Side-chain changes in a minibinder designed against Helicobacter pylori GTP cyclohydrolase 1

The starting design is a 93-residue minibinder that rests its second and third helices against GTP cyclohydrolase 1 from Helicobacter pylori. All structures and binding outcomes described here are computational estimates, and none has been measured.

Target sequence: MENFFNQFFENIGEDKNREGLKETPKRVQELWKFLYKGYKEDPKVALKSAYFQGVCDEMIVAQNIEFYSTCEHHLLPFLGNISLGYIPKEKIVGISAIAKLIEIYSRRLQIQERLTTQIAETFDEIIEPRGVIVVCEAKHLCMSMQGVQKQNAIIKTSVLKGLFKKDPKTRAEFMQLLKS

Starting design: GKKMRKLLKKFEKLAEASKNKAKKKMIQYAEIMMMLWFALLRQEAKNNPEGRAQLKFFLNAVKSFGRSFSKGSDVDFDDDEISDEELQEYIND

Structure prediction before any mutation:
């Protein structure tokens, strides 16, 4: 790690010993431990330990859960909000477990589409709802590196399973609940 | 450079003010990565017009990203795009 940063600073003509850079390798190493903790956690186990049995025909919505992730293309941050709606069949899960699921996948190298898909697929597999929808809205620092000319752009991704995919009325209900 | 350090110090203040641990860690990481990417892009900007355009776009993106964290804080990021004169100041610094 330290040798990597020394070579980088030398390549760009910086002084590795100047006050602002001396501790940079150590600071990055500690931040990576936090930012990538999700690789050490199993999201399926987290959900399995957190649901309880219950029958409910009503839609449950966890709205605007903040997330912070890093883009695998340039190791730059993207961040925003994830909302998850589901219609239970036999398993009900609390908002803290949904937030933990999101946290585990967010604390990995990601692309926004994969993050959205992984959350939806794991939730669908473990909770087995009648349907689930996951919506992610995020802002990416790395958009400047890909030649995108819109600095204020918000990127939206969604994944739909079961009734949310099959039934327009179910989708419409979810969208109305997000507005309120 | 001195000008870029002033911009990055705004992120330092945002991180210090943040009570959310994940947000704070992301701001701290973003500051470091912005410094590293600036150094790379500044070097290219000295050599060719494409590198110059990339640096200009990156600096505008940094300001825009900072506005995402600055709501309800004393830290301000203006909406003005960086002028060619201002860009040259970053390059020469």
């Amino acid at each position: 790690m330290e040798n990597f940063f020394n070579q980088f600073f030398e390549n760009i003509g910086e002084d590795k010993n100047r006050e602002g850079l001396k501790e940079t390798p150590k600071r990055v190493q500690e931040l990576w431990k936090f930012l990538y903790k999700g690789y050490k956690e199993d999201p399926k186990v987290a959900l399995k330990s957190a649901y309880f049995q219950g029958v409910c025909d009503e839609m449950i919505v966890a709205q605007n859960i903040e997330f912070y992730s890093t883009c695998e293309h340039h190791l730059l941050p993207f961040l925003g909000n994830i909302s998850l709606g589901y219609i239970p069949k036999e398993k009900i899960v609390g908002i803290s477990a949904i937030a933990k699921l999101i946290e585990i996948y967010s604390r990995r190298l990601q692309i926004q589409e994969r993050l959205t898909t992984q959350i939806a697929e794991t939730f669908d597999e473990i909770i087995e709802p009648r349907g689930v929808i996951v919506v992610c809205e995020a802002k990416h620092l790395c958009m400047s590196m890909q030649g995108v000319q819109k600095q204020n752009a918000i990127i939206k991704t969604s994944v739909l399973k079961g009734l949310f995919k099959k039934d327009p009325k179910t989708r419409a209900e979810f969208m109305q609940l997000l507005k309120s | 450079g001195k000008k870029m350090r002033k911009l990055l110090k705004k992120f330092e203040k945002l991180a210090e003010a943040s009570k959310n641990k994940a947000k704070k860690k992301m701001i701290q990481y973003a500051e470091i990565m912005m410094m590293l990417w600036f150094a790379l892009l500044r070097q290219e900007a000295k050599n060719n017009p494409e590198g110059r355009a990339q640096l200009k776009f990156f600096l505008n993106a940094v300001k825009s990203f900072g506005r995402s964290f600055s709501k309800g804080s004393d830290v301000d990021f203006d909406d003005d795009e960086i002028s060619d004169e201002e860009l040259q100041e970053y390059i020469n610094d």

Binder helix 2 follows a largely hydrophobic surface, with Tyr29 against target Trp32 and Leu35, and Trp37 against target His74, Leu76 and Met145. On helix 3, Phe65 covers target Pro77, Leu79, His140 and Leu141, while Ser64 and Ser68 hydrogen-bond to target Lys139. Each step changes the binder and is compared with the reference, the best design so far. Changes are carried forward only when they rank higher.

Step 1 combines A61L, S70A and S73T, and predicted binding is essentially unchanged. Leucine at 61 reaches target Leu141 and Gln151, which alanine only grazes, while positions 70 and 73 stay off the interface. The backbone of binder Ser64 loses a hydrogen bond to target Lys139, possibly offsetting the added packing.

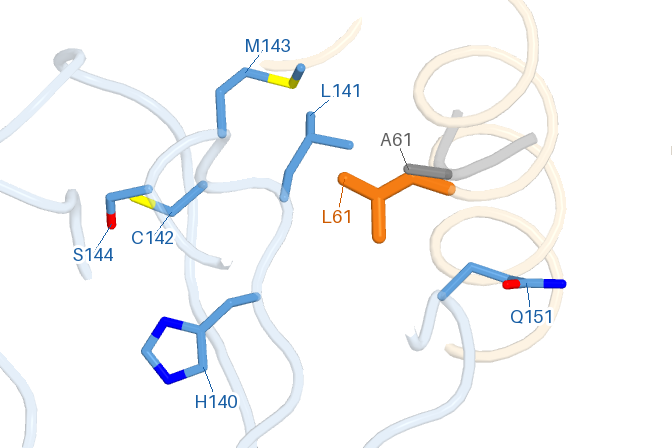
A61L is shown with the old side chain in gray, the new one in orange and target residues, including Leu141 and Gln151, in blue. Throughout, dashed lines are the polar contacts of just the one model drawn; a bond that most other predictions lack is treated as absent in the text.

With N20L, L41I and F58H, step 2 ranks lower. Binder Leu20 gains contact with target Tyr68, but positions 41 and 58 both let go of target Met145. Uncovering this hydrophobic side chain may cost more than the new contact returns.

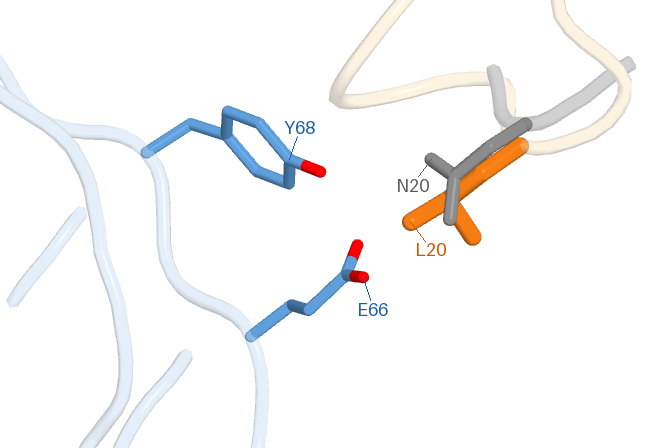
N20L is shown beside target Glu66 and Tyr68.

Step 3 makes A22I and L36I and ranks about level with the reference. The larger side chain at 22 extends to target Glu103 and Arg107, whereas isoleucine at 36 keeps target Phe8 but loses Phe9. The effects may cancel.

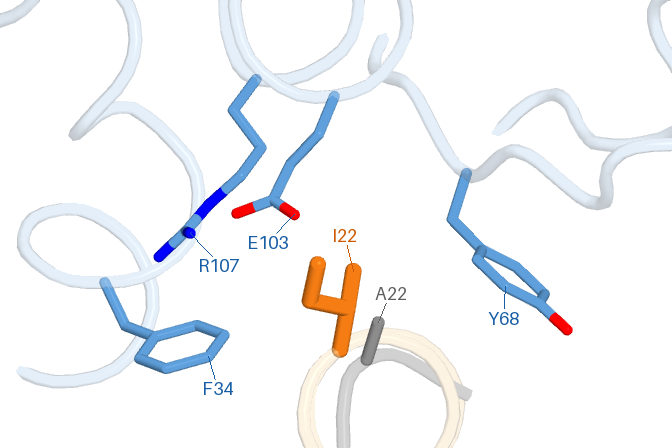
A22I is shown with target Phe34, Tyr68, Glu103 and Arg107.

In step 4, K21G and V62W make predicted binding far weaker, and the binder cannot be placed reliably. In the reference, Lys21 lies against target Phe34 and Val62 skims target Leu141. Glycine could loosen helix 2 and tryptophan could be too bulky, but the two cannot be separated.

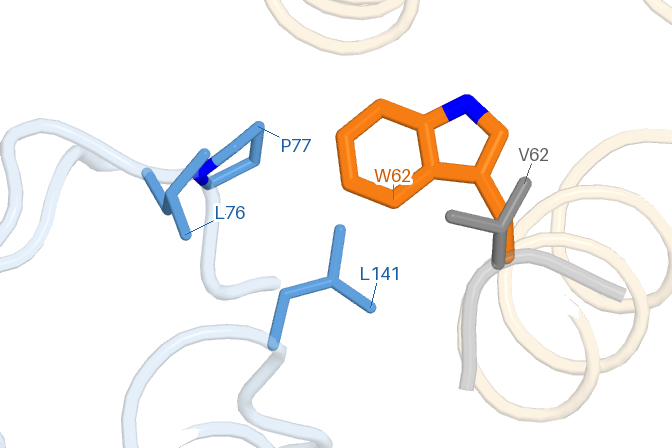
V62W is shown with target Leu76, Pro77 and Leu141.

Step 5, carrying A30V, S64T and F65S, ranks far lower and yields no dependable bound arrangement. Binder Ala30 originally sits against target Pro77, so valine may crowd it. Threonine might disturb the hydrogen bonds at 64, and serine at 65 removes a large hydrophobic contact surface.

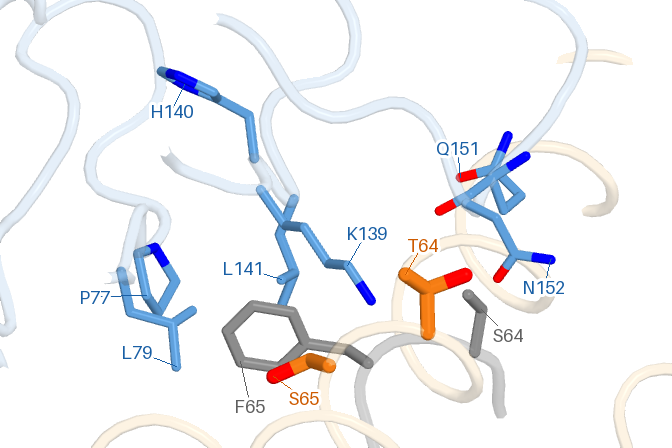
S64T and F65S are shown with target residues including Leu79, Lys139, Leu141 and Asn152.

A22P, F57Y and F65N in step 6 give what is expected to be a much weaker binder, again with an uncertain placement. Proline may distort helix 2 where alanine meets target Phe34 and Tyr68. As in step 5, a polar residue at 65 is also a plausible mismatch for the target's leucines.

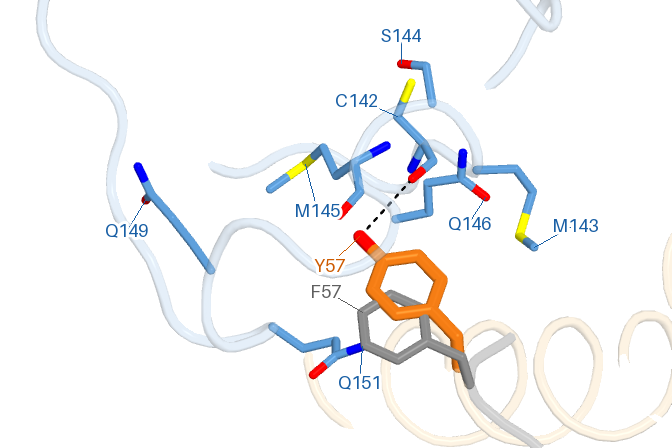
F57Y is shown with target residues including Met143, Gln149 and Gln151.

Step 7 pairs Q54K with F65I, and predicted binding is stronger. Binder Ile65 gives up target Pro77 and His140, keeps Leu79 and Leu141, and adds Lys139, suggesting that this site needs hydrophobic character more than an aromatic ring. Position 54, previously out of contact, now brushes target Ser144. Neither change is tested alone, and both enter the new reference.

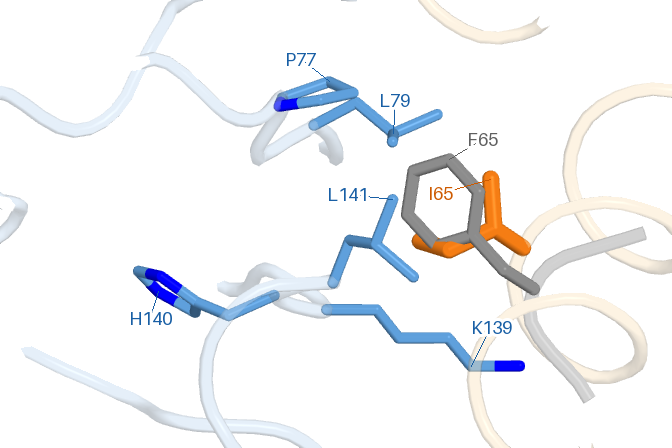
F65I is shown with target Pro77, Leu79, Lys139, His140 and Leu141.

In step 8, M34A, W37Y and A61K are predicted to stabilize the complex. Binder Tyr37 stays against target Leu76 and hydrogen-bonds to the backbone of target His74. Binder Lys61 reaches the backbone of target His140, making a hydrogen bond that an alanine side chain cannot. These bonds may outweigh the contact with target Leu141 lost at position 34. All three changes join the reference.

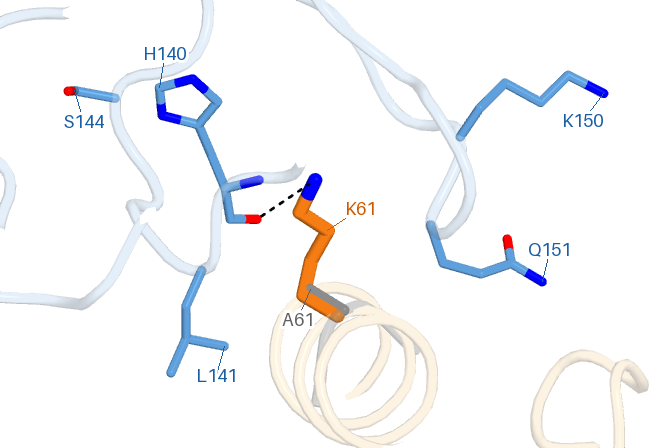
A61K is shown with target residues including His140 and Gln151.

Step 9 introduces F57Y and S68T with no appreciable shift in rank. Tyrosine at 57 retains target Gln149, adds Met143 and bonds to the Val148 backbone, while threonine at 68 preserves the hydrogen bond to target Lys139. The contacts do not explain why these additions bring no gain.

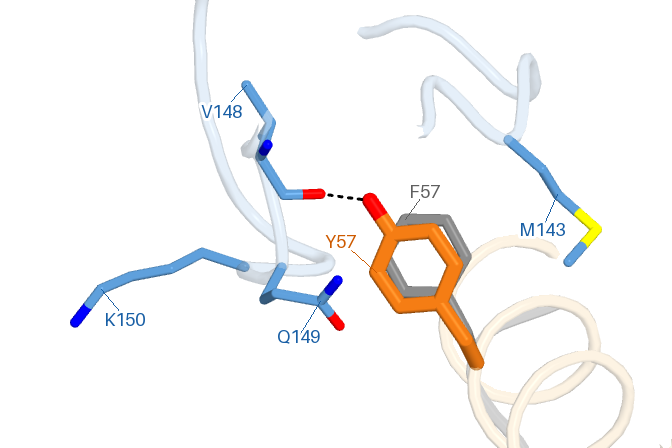
F57Y is shown with target Met143, Val148, Gln149 and Lys150.

M26S, Q28I and Y37D in step 10 are predicted to destabilize the complex severely, leaving no trustworthy model of it. In the reference, Met26 touches target Tyr68, Ser69 and Pro77, Gln28 touches target Leu31, and Tyr37 covers target Leu76. Serine and aspartate probably strip away much of this packing, and aspartate brings a charge to a nonpolar patch.

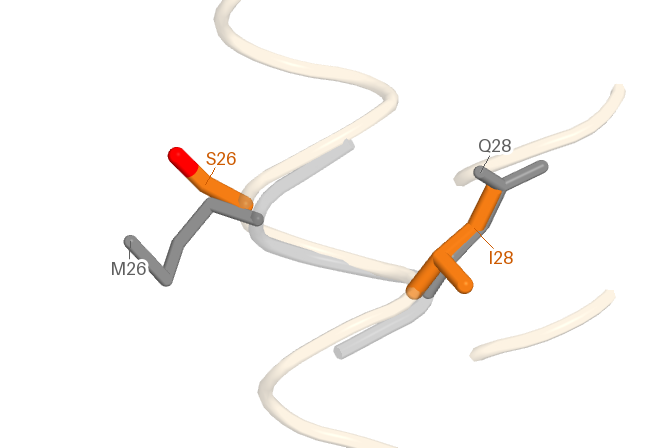
M26S and Q28I are shown with the old binder laid onto the new pose and no target residue near enough to draw.

Step 11 applies Y29H and K61Q, and predicted binding is weaker. Histidine at 29 keeps the hydrogen bonds to target Trp32 and the Leu75 backbone but loses Leu31 and Pro77. Glutamine at 61 reproduces the lysine's contacts, so the smaller, more polar ring at 29 is the likelier cause.

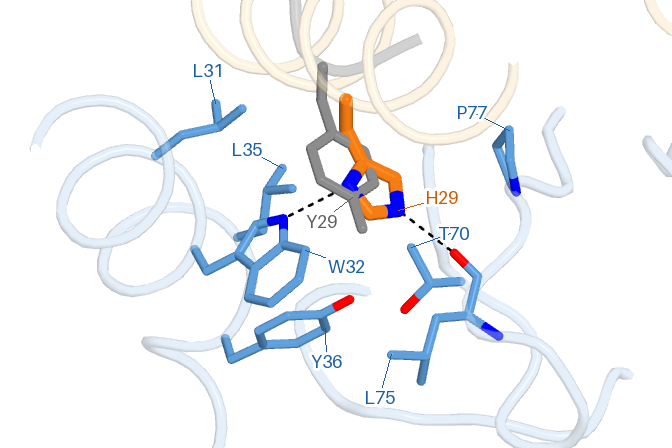
Y29H is shown with target residues including Leu31, Trp32, Leu75 and Pro77.

With K3R and K61Q, step 12 ranks slightly higher. Position 3 has no lasting target contact before or after. Binder Gln61 keeps the bond to the target His140 backbone and trades packing against Gln151 for a bond to the Asn152 backbone, which may account for the small gain. Both changes pass into the reference, and the result further implicates Y29H in step 11.

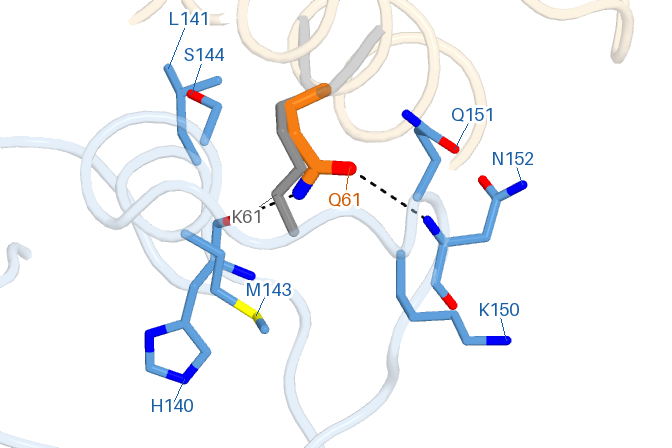
K61Q is shown with target residues including His140, Gln151 and Asn152.

A17Q, K21E and F57Y leave predicted binding about the same in step 13. Position 17 stays clear of the target, and glutamate at 21 lies against target Phe34 as lysine does, suggesting that the sign of the charge matters little there. Binder Tyr57 again bonds to the target Val148 backbone without evident benefit.

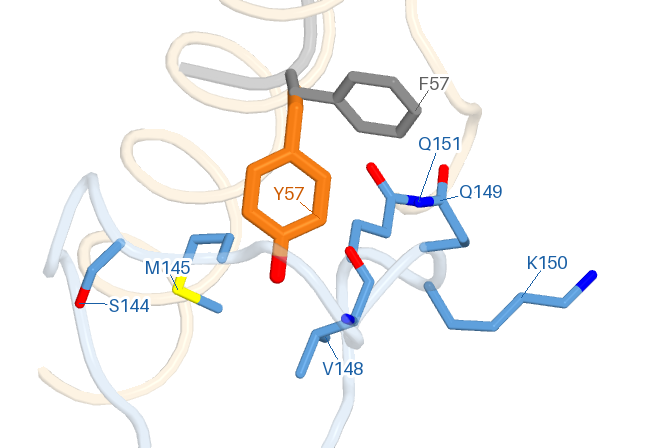
F57Y is shown with target residues including Met145, Val148 and Gln149.

Step 14 makes K23Y, S64W and E81L, and the design is expected to be a far weaker binder. Position 23 still meets target Tyr68, and position 81 still only grazes target Gln151. Tryptophan at 64 spreads over target Lys139, Asn152, Ala153 and Ile154 but forfeits the serine's hydrogen bonds to Lys139 and Asn152. This polar site appears to suit a small hydrogen-bonding residue better.

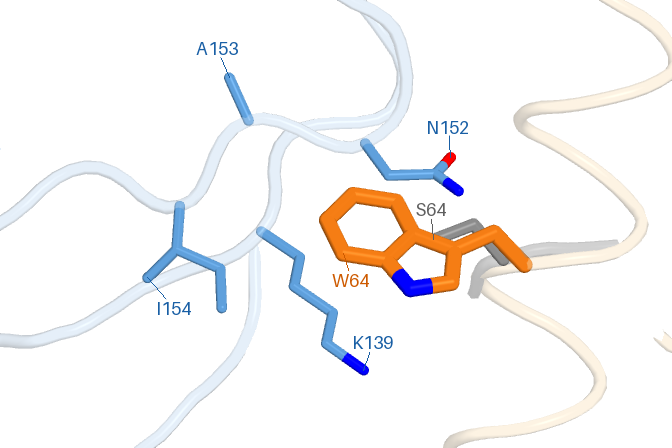
S64W is shown with target Lys139, Asn152, Ala153 and Ile154.

Y29H and F57D rank lower in step 15. Binder His29 loses target Leu31, Pro77 and, this time, Trp32. Aspartate at 57 exchanges the phenylalanine's broad contact with the target's loop for contact with Gln146 and a bond to the Gly147 backbone. Either change may contribute, although the loss at 29 echoes step 11.

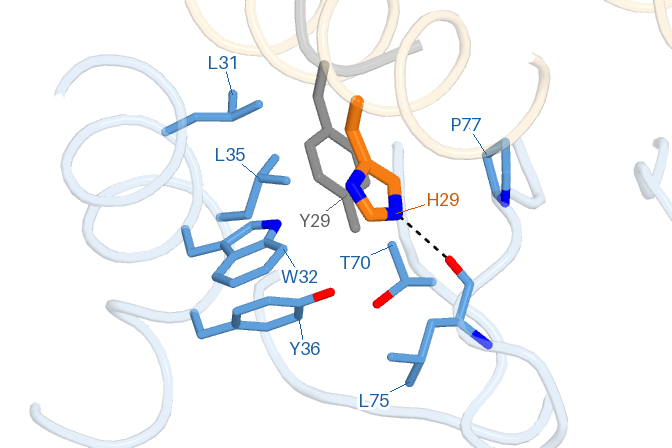
Y29H is shown with target residues including Trp32, Leu35, Thr70 and Leu75.

In step 16, Y37M and F57Y weaken predicted binding. Methionine at 37 retains target Leu76 but loses Met145 and the bond to the His74 backbone. Binder Tyr57 hydrogen-bonds to target Gln149. Since F57Y is tolerated in steps 9 and 13, the loss of the aromatic side chain at 37 is the more probable cause.

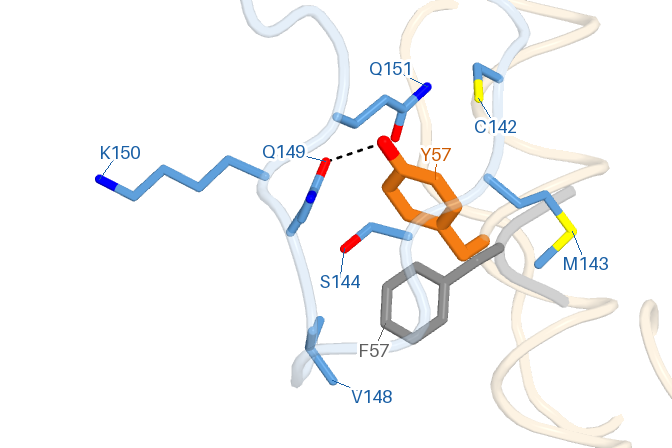
F57Y is shown with target residues including Met143, Val148 and Gln149.

Step 17 combines M35R, F57N and S68A and ranks on a par with the reference. Position 35 leaves target Leu21 and brings a positive charge near target Arg27, and alanine at 68 cannot bond to target Lys139. Binder Asn57 forms hydrogen bonds to target Gln151 and the Gly147 backbone. These may compensate, or the lost contacts may matter little.

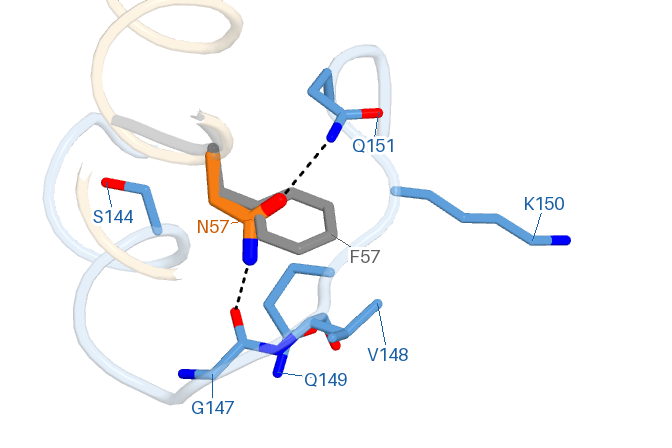
F57N is shown with target residues including Ser144, Gly147 and Gln151.

The best design overall comes from step 12. It carries K3R, M34A, W37Y, Q54K, A61Q and F65I relative to the start, ranks far higher, and has a confidently predicted interface.

Final design: GKRMRKLLKKFEKLAEASKNKAKKKMIQYAEIMAMLYFALLRQEAKNNPEGRAKLKFFLNQVKSIGRSFSKGSDVDFDDDEISDEELQEYIND

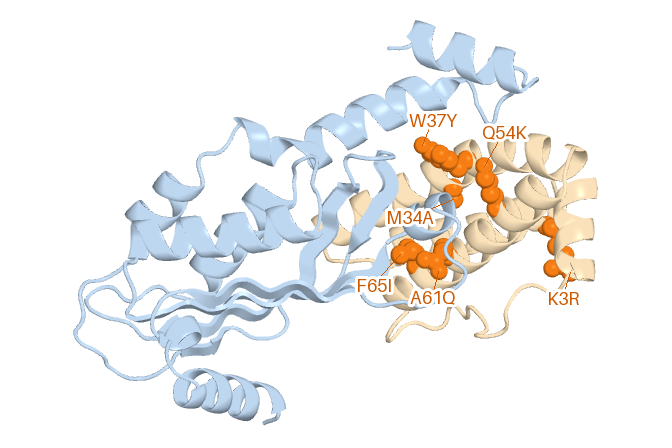
The final complex is shown with the target in pale blue, the binder in pale orange and the side chains that differ from the start as orange spheres.

Against this target, the predictions favor hydrophobic packing combined with hydrogen bonds to the target's backbone, although individual roles are inferred from grouped changes. On binder helix 2, they favor tyrosine at 29, bonded to target Trp32 and Leu75, and tyrosine at 37, bonded to target His74, with binder Met26 probably adding useful packing. On helix 3, they favor a long hydrogen-bonding residue such as glutamine at 61, a small polar serine at 64, and a hydrophobic residue such as isoleucine at 65, facing target Leu79 and Leu141. Binder positions 35, 57 and 68 appear more permissive. The changes to avoid are those that accompany weaker predicted binding: histidine at 29, methionine or aspartate at 37, small polar residues at 26 or 65, tryptophan at 62 or 64, and glycine or proline at the start of helix 2.